# Side-chain swaps in a minibinder against an archaeal Roadblock/LAMTOR2 protein

The target is a Roadblock/LAMTOR2 domain-containing protein from an Altiarchaeales archaeon.

Target sequence: MAGLIERISKLAKKRGIDEITIATDEGLPIVSTSEDRDRESGCGVYEIQHRLLKPDMEYLTIASKECMRILYKDDKFYYIVKSKNLINRDIIKEFRSIIDEEREREEREREERRIELRRKKKERIEREKERRRRKEERLKREMELKKKAAERFSKKKRLRKKAKKKENVE

Starting binder sequence: MSKKVKVKVNKKKGIVYEFEGPDGGKNIYIINPDDDVSAEEQLKALAETPEEEVTEEEAEKLLEEAEKLAEEVLNE

Here is the predicted structure of the unmutated complex.
């Protein structure tokens, strides 16, 4: 199965996007096709936060001779795009969909692992209880055998003493 | 009846358009054909620019203008 970076890169190439970085509001990249992802993520988010400052800004397009930069913010993520073409907002939604799908898949996998760990922990506790119970039963049987052996020894000692005493009278 | 939407247009330092988005968000186009001003300077100029209320039809024409200018800068 293709990973997140592969899916994002493929879509970017399909849509004529040169570079895309998607980041949290703290400037941490979730995914980036840039060679310098940490710098691009931090710089892009900084520009949005300091240029926009208002929660109502969705979209900033900066057109210069070198490239078009598109800075976009939705409810969760910042999108930093470099392109030689105009990029409409609908294309950004395609990237969001990929991220949402991947995050949902990861959440399901984490929950499945959590459930499996709880099940294994419960089984381990039950096996330990059974092992403890068997050990107690074995110990009880050993103590009972030891008790019976001590009684047989004591009885044998009395009989020997009795026989010895009888032998001397006589 | 035509709805009015808010826009800002500033052409004193580069070309800057601000359009009201569907949810009240803002869509901003910073266009610098001569590479003679920074994006920060253009955003400061935009902040000082009074809002205008225009019809949705007028806003669409302005948006088409902004897109055309942005493409022209890139293709130069």
């Amino acid at each position: 199965m293709a990973g997140l970076i592969e899916r994002i890169s493929k879509l970017a190439k399909k849509r004529g996007i040169d570079e895309i970085t998607i980041a949290t509001d703290e400037g941490l990249p979730i995914v980036s096709t840039s060679e310098d992802r940490d710098r691009e993520s931090g710089c892009g988010v900084y520009e949005i936060q300091h240029r926009l400052l208002k929660p109502d800004m969705e979209y900033l397009t900066i057109a210069s001779k070198e490239c078009m930069r598109i800075l976009y913010k939705d409810d969760k993520f910042y999108y930093i795009v470099k392109s030689k073409n105009l990029i409409n907002r609908d294309i950004i939604k395609e990237f969001r969909s990929i991220i949402d799908e991947e995050r949902e898949r990861e959440e399901r996998e984490r929950e499945e692992r959590r459930i499996e760990l709880r099940r294994k922990k419960k089984e381990r506790i039950e096996r330990e209880k059974e092992r403890r119970r068997r050990k107690e039963e074995r110990l009880k049987r050993e103590m009972e055998l030891k008790k019976k052996a001590a009684e047989r020894f004591s009885k044998k000692k009395r009989l020997r003493k009795k026989a010895k005493k009888k032998e001397n009278v006589e | 009846m035509s709805k009015k939407v808010k826009v800002k247009v500033n052409k004193k330092k580069g070309i800057v358009y601000e359009f009201e988005g569907p949810d009240g968000g803002k869509n901003i186009y910073i266009i610098n054909p001569d590479d003679d001003v920074s994006a920060e300077e253009q955003l400061k100029a935009l902040a000082e620019t009074p809002e205008e209320e225009v019809t949705e039809e007028e806003a669409e024409k302005l948006l088409e203008e902004a897109e055309k200018l942005a493409e022209e800068v890139l293709n130069e």

All structures and binding outcomes described here come from computational prediction, and none has been measured.

## Trial 1: A70L + E71W

Swapping A70L + E71W into the binder's second helix reduces predicted binding. L70 rests against target T61, A63 and L86, where alanine made only light contacts. However, W71 finds no stable partner, whereas E71 lay against target L86, and binder V73 loses target K65. The added hydrophobic bulk apparently does not offset these losses, and the starting design remains the parent sequence.

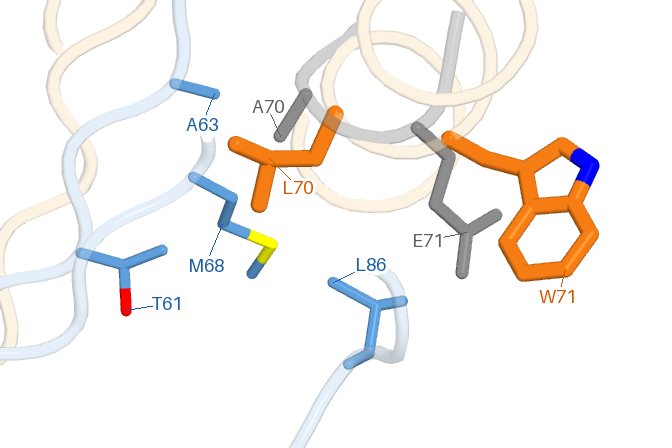
A70L + E71W near target T61, A63, M68 and L86, with old side chains in gray, new ones in orange and target residues in blue. Here and below, any dashes link polar atoms that lie close in one sampled model; some don't hold up in repeat predictions, and the text doesn't count them.

## Trial 2: G25R + Y29V

Predicted binding improves with G25R + Y29V, both in the binder's third strand, which pairs with a target strand through backbone hydrogen bonds. G25 only grazed the acidic target loop residues D56 and E58. R25 lies along both, forms a salt bridge with E58 and hydrogen-bonds to the backbone of target K73. V29 keeps the tyrosine's contact with target T61. The new contacts make arginine the likelier contributor, although it is not tested alone. This variant becomes the parent sequence.

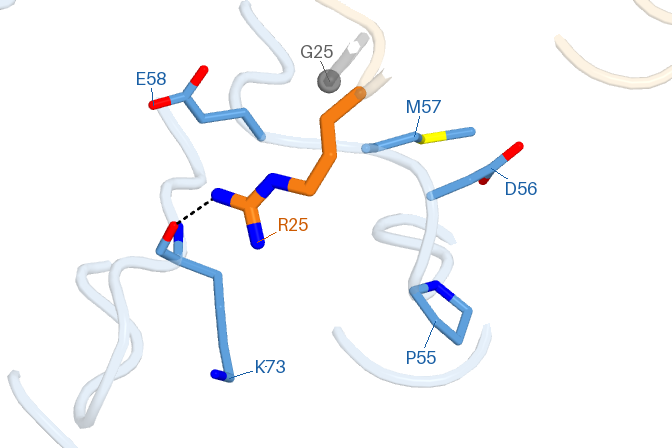
G25R beside target P55, D56, M57, E58 and K73.

## Trial 3: R25I + K26F

With R25I + K26F, predicted binding is sharply reduced. Binder I25 still touches target D56 and E58 but cannot form the salt bridge or the hydrogen bond to target K73. F26 preserves the backbone bonds to D56 and E58 while losing the lysine's contact with target M57. Two positive charges have left an acidic loop, which plausibly explains the drop. Neither swap is kept.

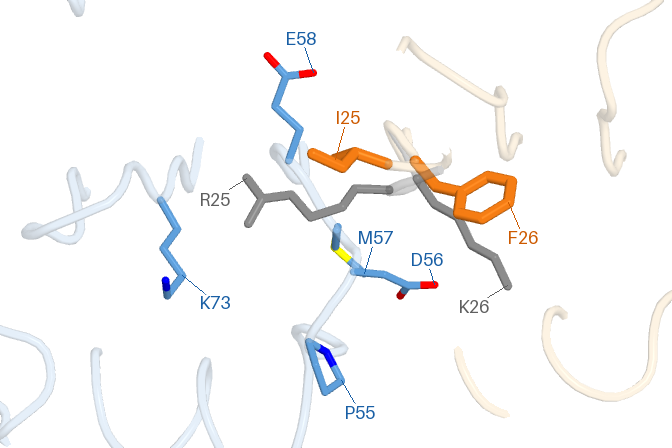
R25I + K26F with target P55, D56, M57, E58 and K73.

## Trial 4: V29E + P33K

The V29E + P33K pair improves predicted binding. On the binder's third strand, E29 trades the valine's contact with target T61 for a salt bridge to target R89. In the following loop, K33 has no lasting contact, where proline brushed target K65. Binder L74 also gains target L86, while V73 loses K65. The new charge pair may help, but its share cannot be separated from that of replacing the proline. Both swaps enter the parent sequence.

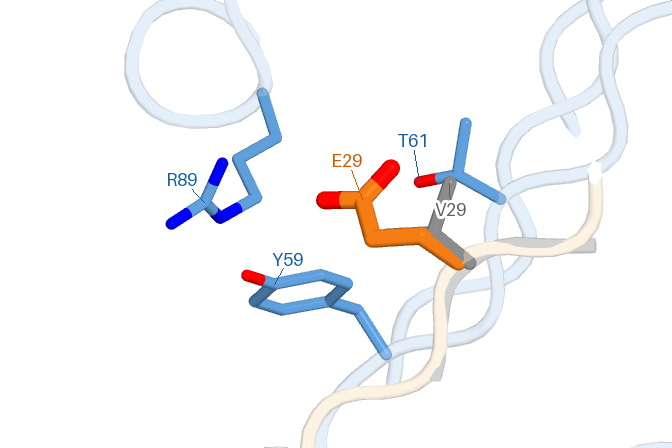
V29E with target Y59, T61 and R89.

## Trial 5: I28A + E71K

I28A + E71K reduces predicted binding. In the middle of the binder's pairing strand, I28 covered target M57 and L60. Alanine retains M57 and the backbone bonds to target Y59 and T61 but falls short of L60. K71 sits closer against target L86 than glutamate did, while binder K26 loses a salt bridge to target D56. Thinner hydrophobic packing is a reasonable explanation, and the parent sequence stands.

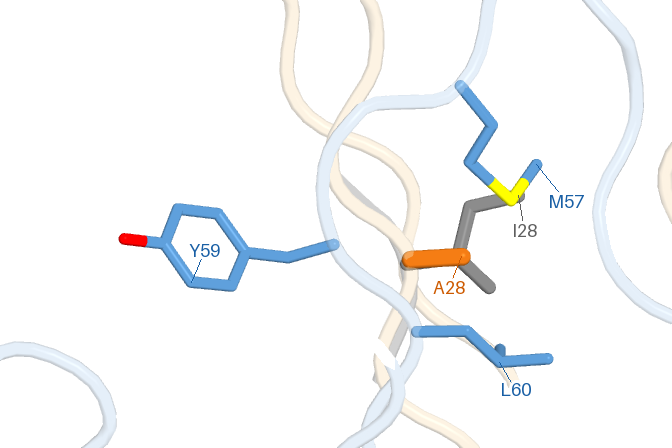
I28A next to target M57, Y59 and L60.

## Trial 6: R25G + I28A

Predicted binding is greatly reduced by R25G + I28A. Binder A28 again misses target L60, and G25 gives up the salt bridge to target E58 and the hydrogen bond to target K73. Binder L74 also separates from target L86. The drop exceeds that in trial 5, which shares I28A, suggesting a real role for the arginine, although the variants also differ at position 71. The pair is discarded.

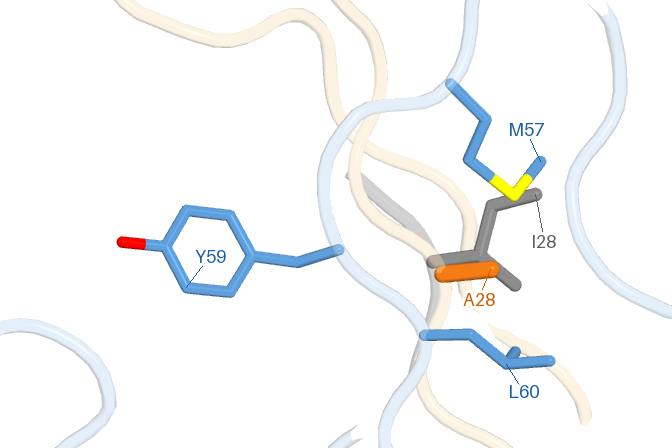
I28A with target M57, Y59 and L60.

## Trial 7: E29D + E71D

Shortening two binder glutamates, E29D + E71D, leaves predicted binding essentially unchanged. D29 loses the salt bridge to target R89, and D71 settles against target L86. Binder R25 and K26 lose their bridges to target E58 and D56, although R25 gains a hydrogen bond to the target M57 backbone. These individual salt bridges therefore seem dispensable while the charges remain nearby. The parent sequence is retained.

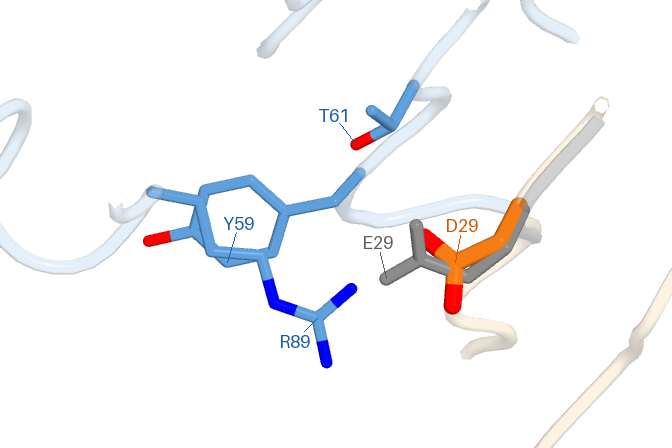
E29D near target Y59, T61 and R89.

## Trial 8: I28V + V73I

Predicted binding is about the same after I28V + V73I. Binder V28 maintains the contacts with target M57 and L60, so a slightly smaller branched side chain appears sufficient. Near the end of the second helix, I73 adds target A63 to the existing S64 contact, while binder R25 and K26 lose some contacts with the acidic loop. The swaps are not carried forward.

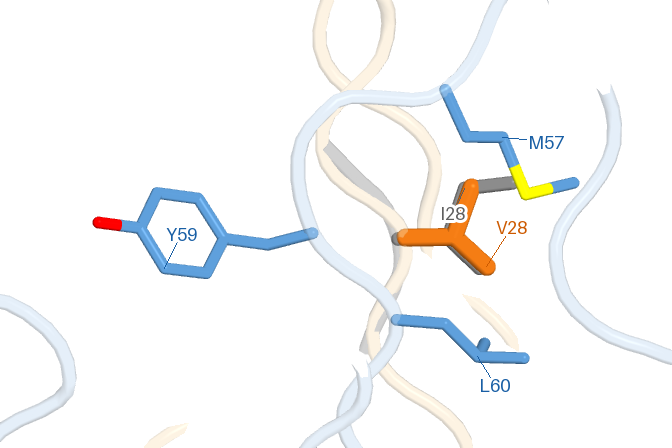
I28V against target M57, Y59 and L60.

## Trial 9: K26I + L74Y

The swaps K26I + L74Y reduce predicted binding severely. The variant cannot be placed reliably on the target, so its contacts are unknown. In the parent sequence, K26 bridges to target D56, and L74 lies against target E66, C67, M68 and L86, with a backbone bond to E66. Losing the charge or crowding the leucine's site could each be responsible. Both swaps are dropped.

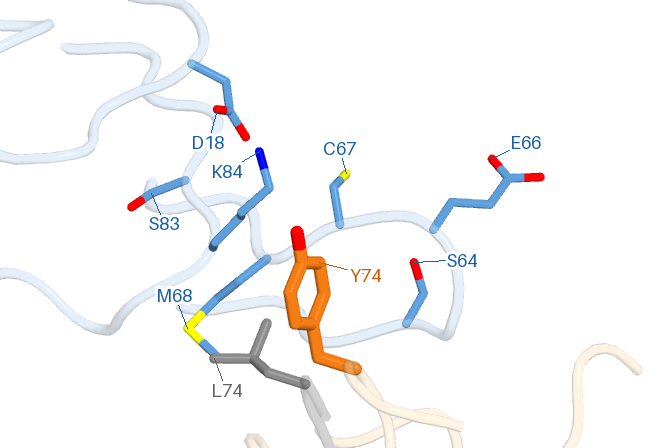
L74Y with target D18, S64, E66, C67, M68, S83 and K84.

## Trial 10: K26H + N32D

For K26H + N32D, predicted binding is strongly reduced, and no dependable binding arrangement emerges. These binder residues sit toward opposite ends of the strand pairing, with backbone bonds from K26 to target D56 and E58 and from N32 to target A63. Histidine is shorter than lysine and mostly neutral, so it probably suits the acidic loop less well, though the added aspartate may also contribute. The parent sequence is kept.

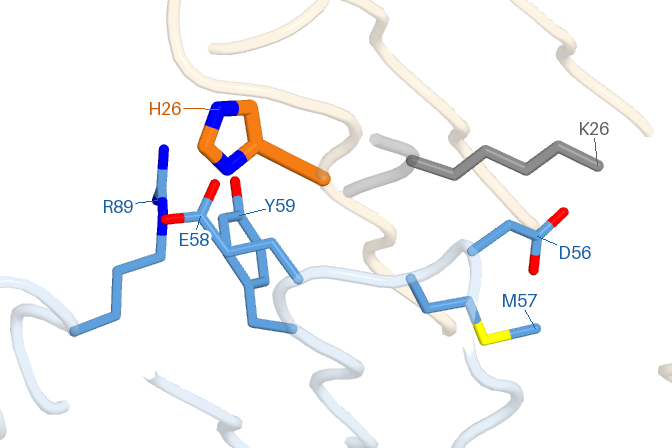
K26H laid onto the parent sequence's pose, with target D56, M57, E58, Y59 and R89.

## Trial 11: E29L + L43N

E29L + L43N produces a large reduction in predicted binding. Binder L29 touches target T61 in place of the salt bridge to R89. In the first helix, L43 lay against target L52 and L60, whereas N43 only skims H50 and R51. Binder Q42 gains a hydrogen bond to target R51, but R25 loses its bond to target K73. A polar amide probably suits the leucine patch poorly, and removing the charge at 29 may add to the cost. Neither swap is adopted.

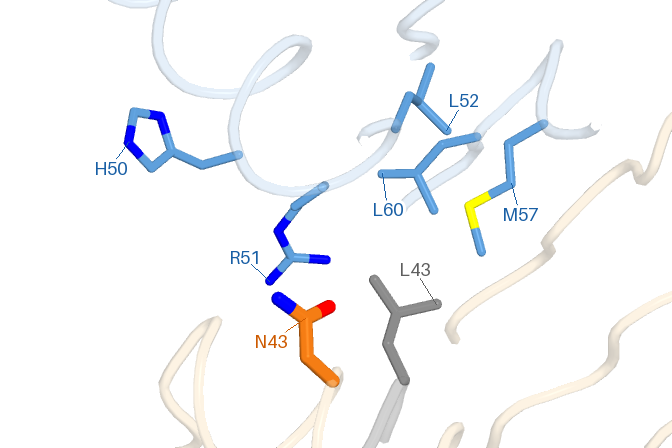
L43N among target H50, R51, L52, M57 and L60.

## Trial 12: R25E + E76F

Predicted binding is far lower with R25E + E76F, and the complex is too uncertain to assign contacts. The first swap puts a negative charge where arginine met target D56 and E58. The second changes the binder's last residue, which had only a glancing contact with target K65. Repulsion at the acidic loop is the more likely cause, consistent with trials 3 and 6. The parent sequence stays.

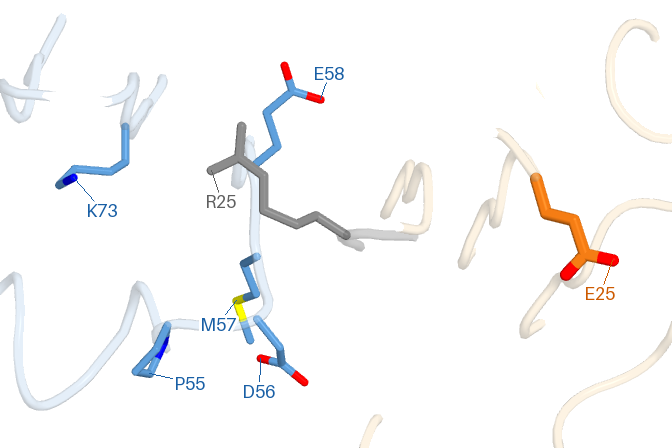
R25E laid onto the parent sequence's pose, with target P55, D56, M57, E58 and K73.

## Trial 13: E29D + L43V

E29D + L43V makes no clear difference to predicted binding. This time binder D29 does bridge to target R89. V43 makes only light contact with target L52 and L60, while binder A39 gains target I62 and R25 loses its bridge to target E58. Compared with trial 11, this suggests that looser contact at 43 is acceptable when that residue stays nonpolar and 29 stays acidic. The pair is not retained.

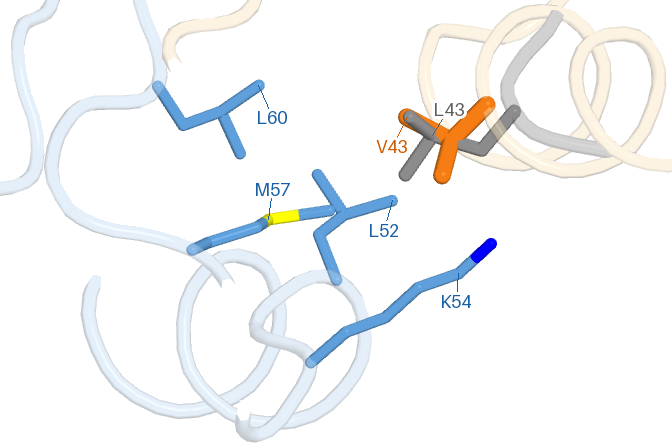
L43V near target L52, K54, M57 and L60.

## Trial 14: E40V + A70M

With one swap in each binder helix, E40V + A70M, predicted binding is effectively unchanged. V40 largely withdraws from target L52, which glutamate lay against, while M70 fits more closely than alanine against target A63 and L86. The effects may cancel, or both may be minor. As in trial 1, enlarging position 70 adds contact without an evident net gain, and the parent sequence remains.

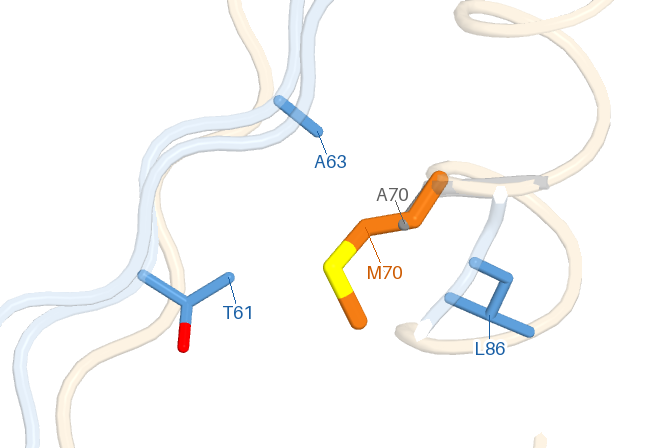
A70M beside target T61, A63 and L86.

## Trial 15: K26E + I31L

A steep reduction in predicted binding follows K26E + I31L, with no trustworthy placement of the binder. I31L is a conservative swap at a strand position that hardly reaches target A63. K26E reverses the charge beside target D56 and E58, making repulsion the more plausible explanation. The variant is set aside.

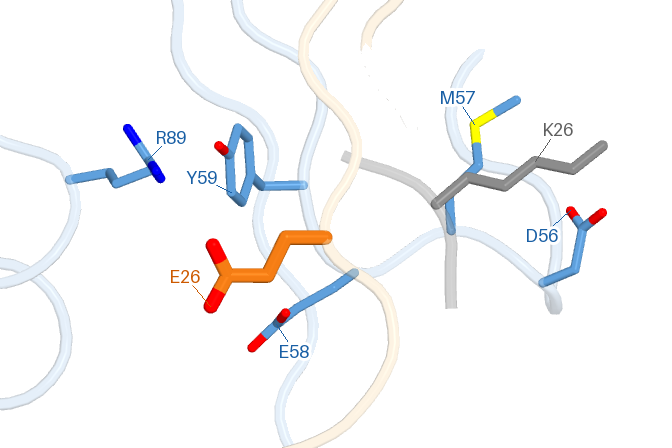
K26E laid onto the parent sequence's pose, with target D56, M57, E58, Y59 and R89.

## Trial 16: I28V + I30V

Trimming two binder isoleucines, I28V + I30V, leaves predicted binding about level. V28 still reaches target M57 and L60. V30 loses L60 but holds target I62, which binder A39 now also touches. Both valines keep their backbone bonds, and their beta-branched shape favors a strand, which may explain the tolerance. The parent sequence keeps its isoleucines.

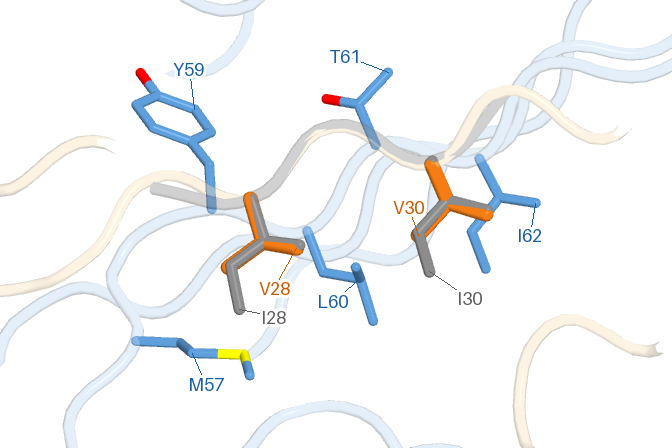
I28V + I30V along target M57, Y59, L60, T61 and I62.

## Trial 17: I28R + I30M

At the same positions, I28R + I30M markedly reduces predicted binding. The backbone pairing persists, and binder M30 retains target L60 and I62. However, R28 loses L60, as does binder L43. A long, charged side chain probably disturbs this hydrophobic cluster, although methionine's lack of beta-branching could also matter. Neither swap is carried forward.

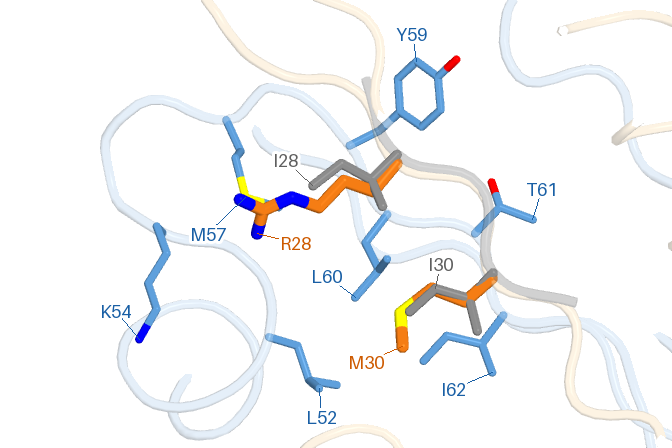
I28R + I30M with target L52, K54, M57, Y59, L60, T61 and I62.

## Trial 18: I28W + L74I

Predicted binding is much reduced with I28W + L74I. Binder W28 keeps target M57 and L60 and extends to K54, but the binder shifts on the target and R25 loses its bridge to E58. I74 retains target M68 and L86 while losing C67 and the backbone bond to E66. The bulky ring may displace the binder, or isoleucine may fit the leucine's site poorly. Both swaps are discarded.

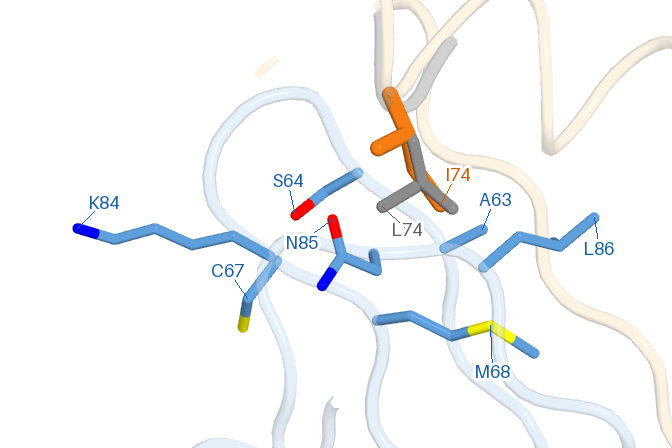
L74I with target A63, S64, C67, M68, K84, N85 and L86.

## The final design

The best design is the parent sequence established in trial 4, which differs from the start by G25R + Y29E + P33K. Its predicted binding is greatly improved over the starting design, and its interface is modelled with confidence.

Final binder sequence: MSKKVKVKVNKKKGIVYEFEGPDGRKNIEIINKDDDVSAEEQLKALAETPEEEVTEEEAEKLLEEAEKLAEEVLNE

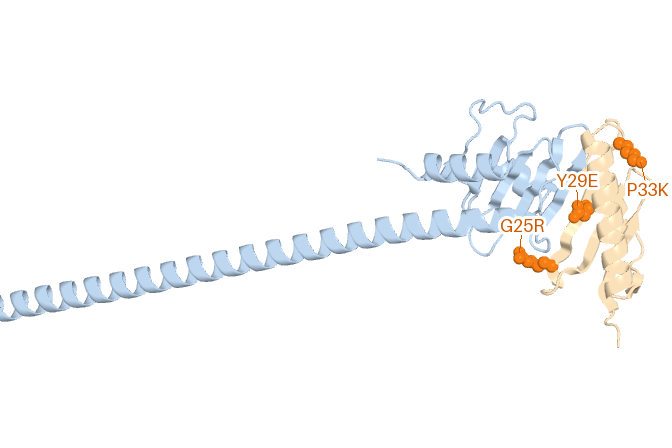
The whole final complex, with the target in pale blue, the binder in pale orange and side chains that differ from the start as orange spheres.

## What the target favors

The predictions favor a binder strand whose residues 26, 28, 30 and 32 form backbone hydrogen bonds along target D56 to A63. Because every trial combines two swaps, the side-chain preferences are inferences.

At the acidic target loop, the predictions favor long, positive side chains, R25 and K26. Every variant that replaces either has much lower predicted binding, whether the substitute is hydrophobic, glycine, histidine or acidic. Binder position 29, near target R89, appears to suit glutamate or aspartate.

The hydrophobic target surface of L52, M57, L60 and I62 favors medium-sized aliphatic residues: isoleucine or valine at binder positions 28 and 30, and leucine or valine at 43. Alanine, arginine and tryptophan at 28, and asparagine at 43, appear only in variants with reduced predicted binding and are best avoided.

Binder position 74, against target E66, C67, M68 and L86, is best left as leucine, although both replacements tested came with other suspect swaps. Extra bulk at binder positions 70, 71 and 73 brings no predicted net benefit in the combinations tried.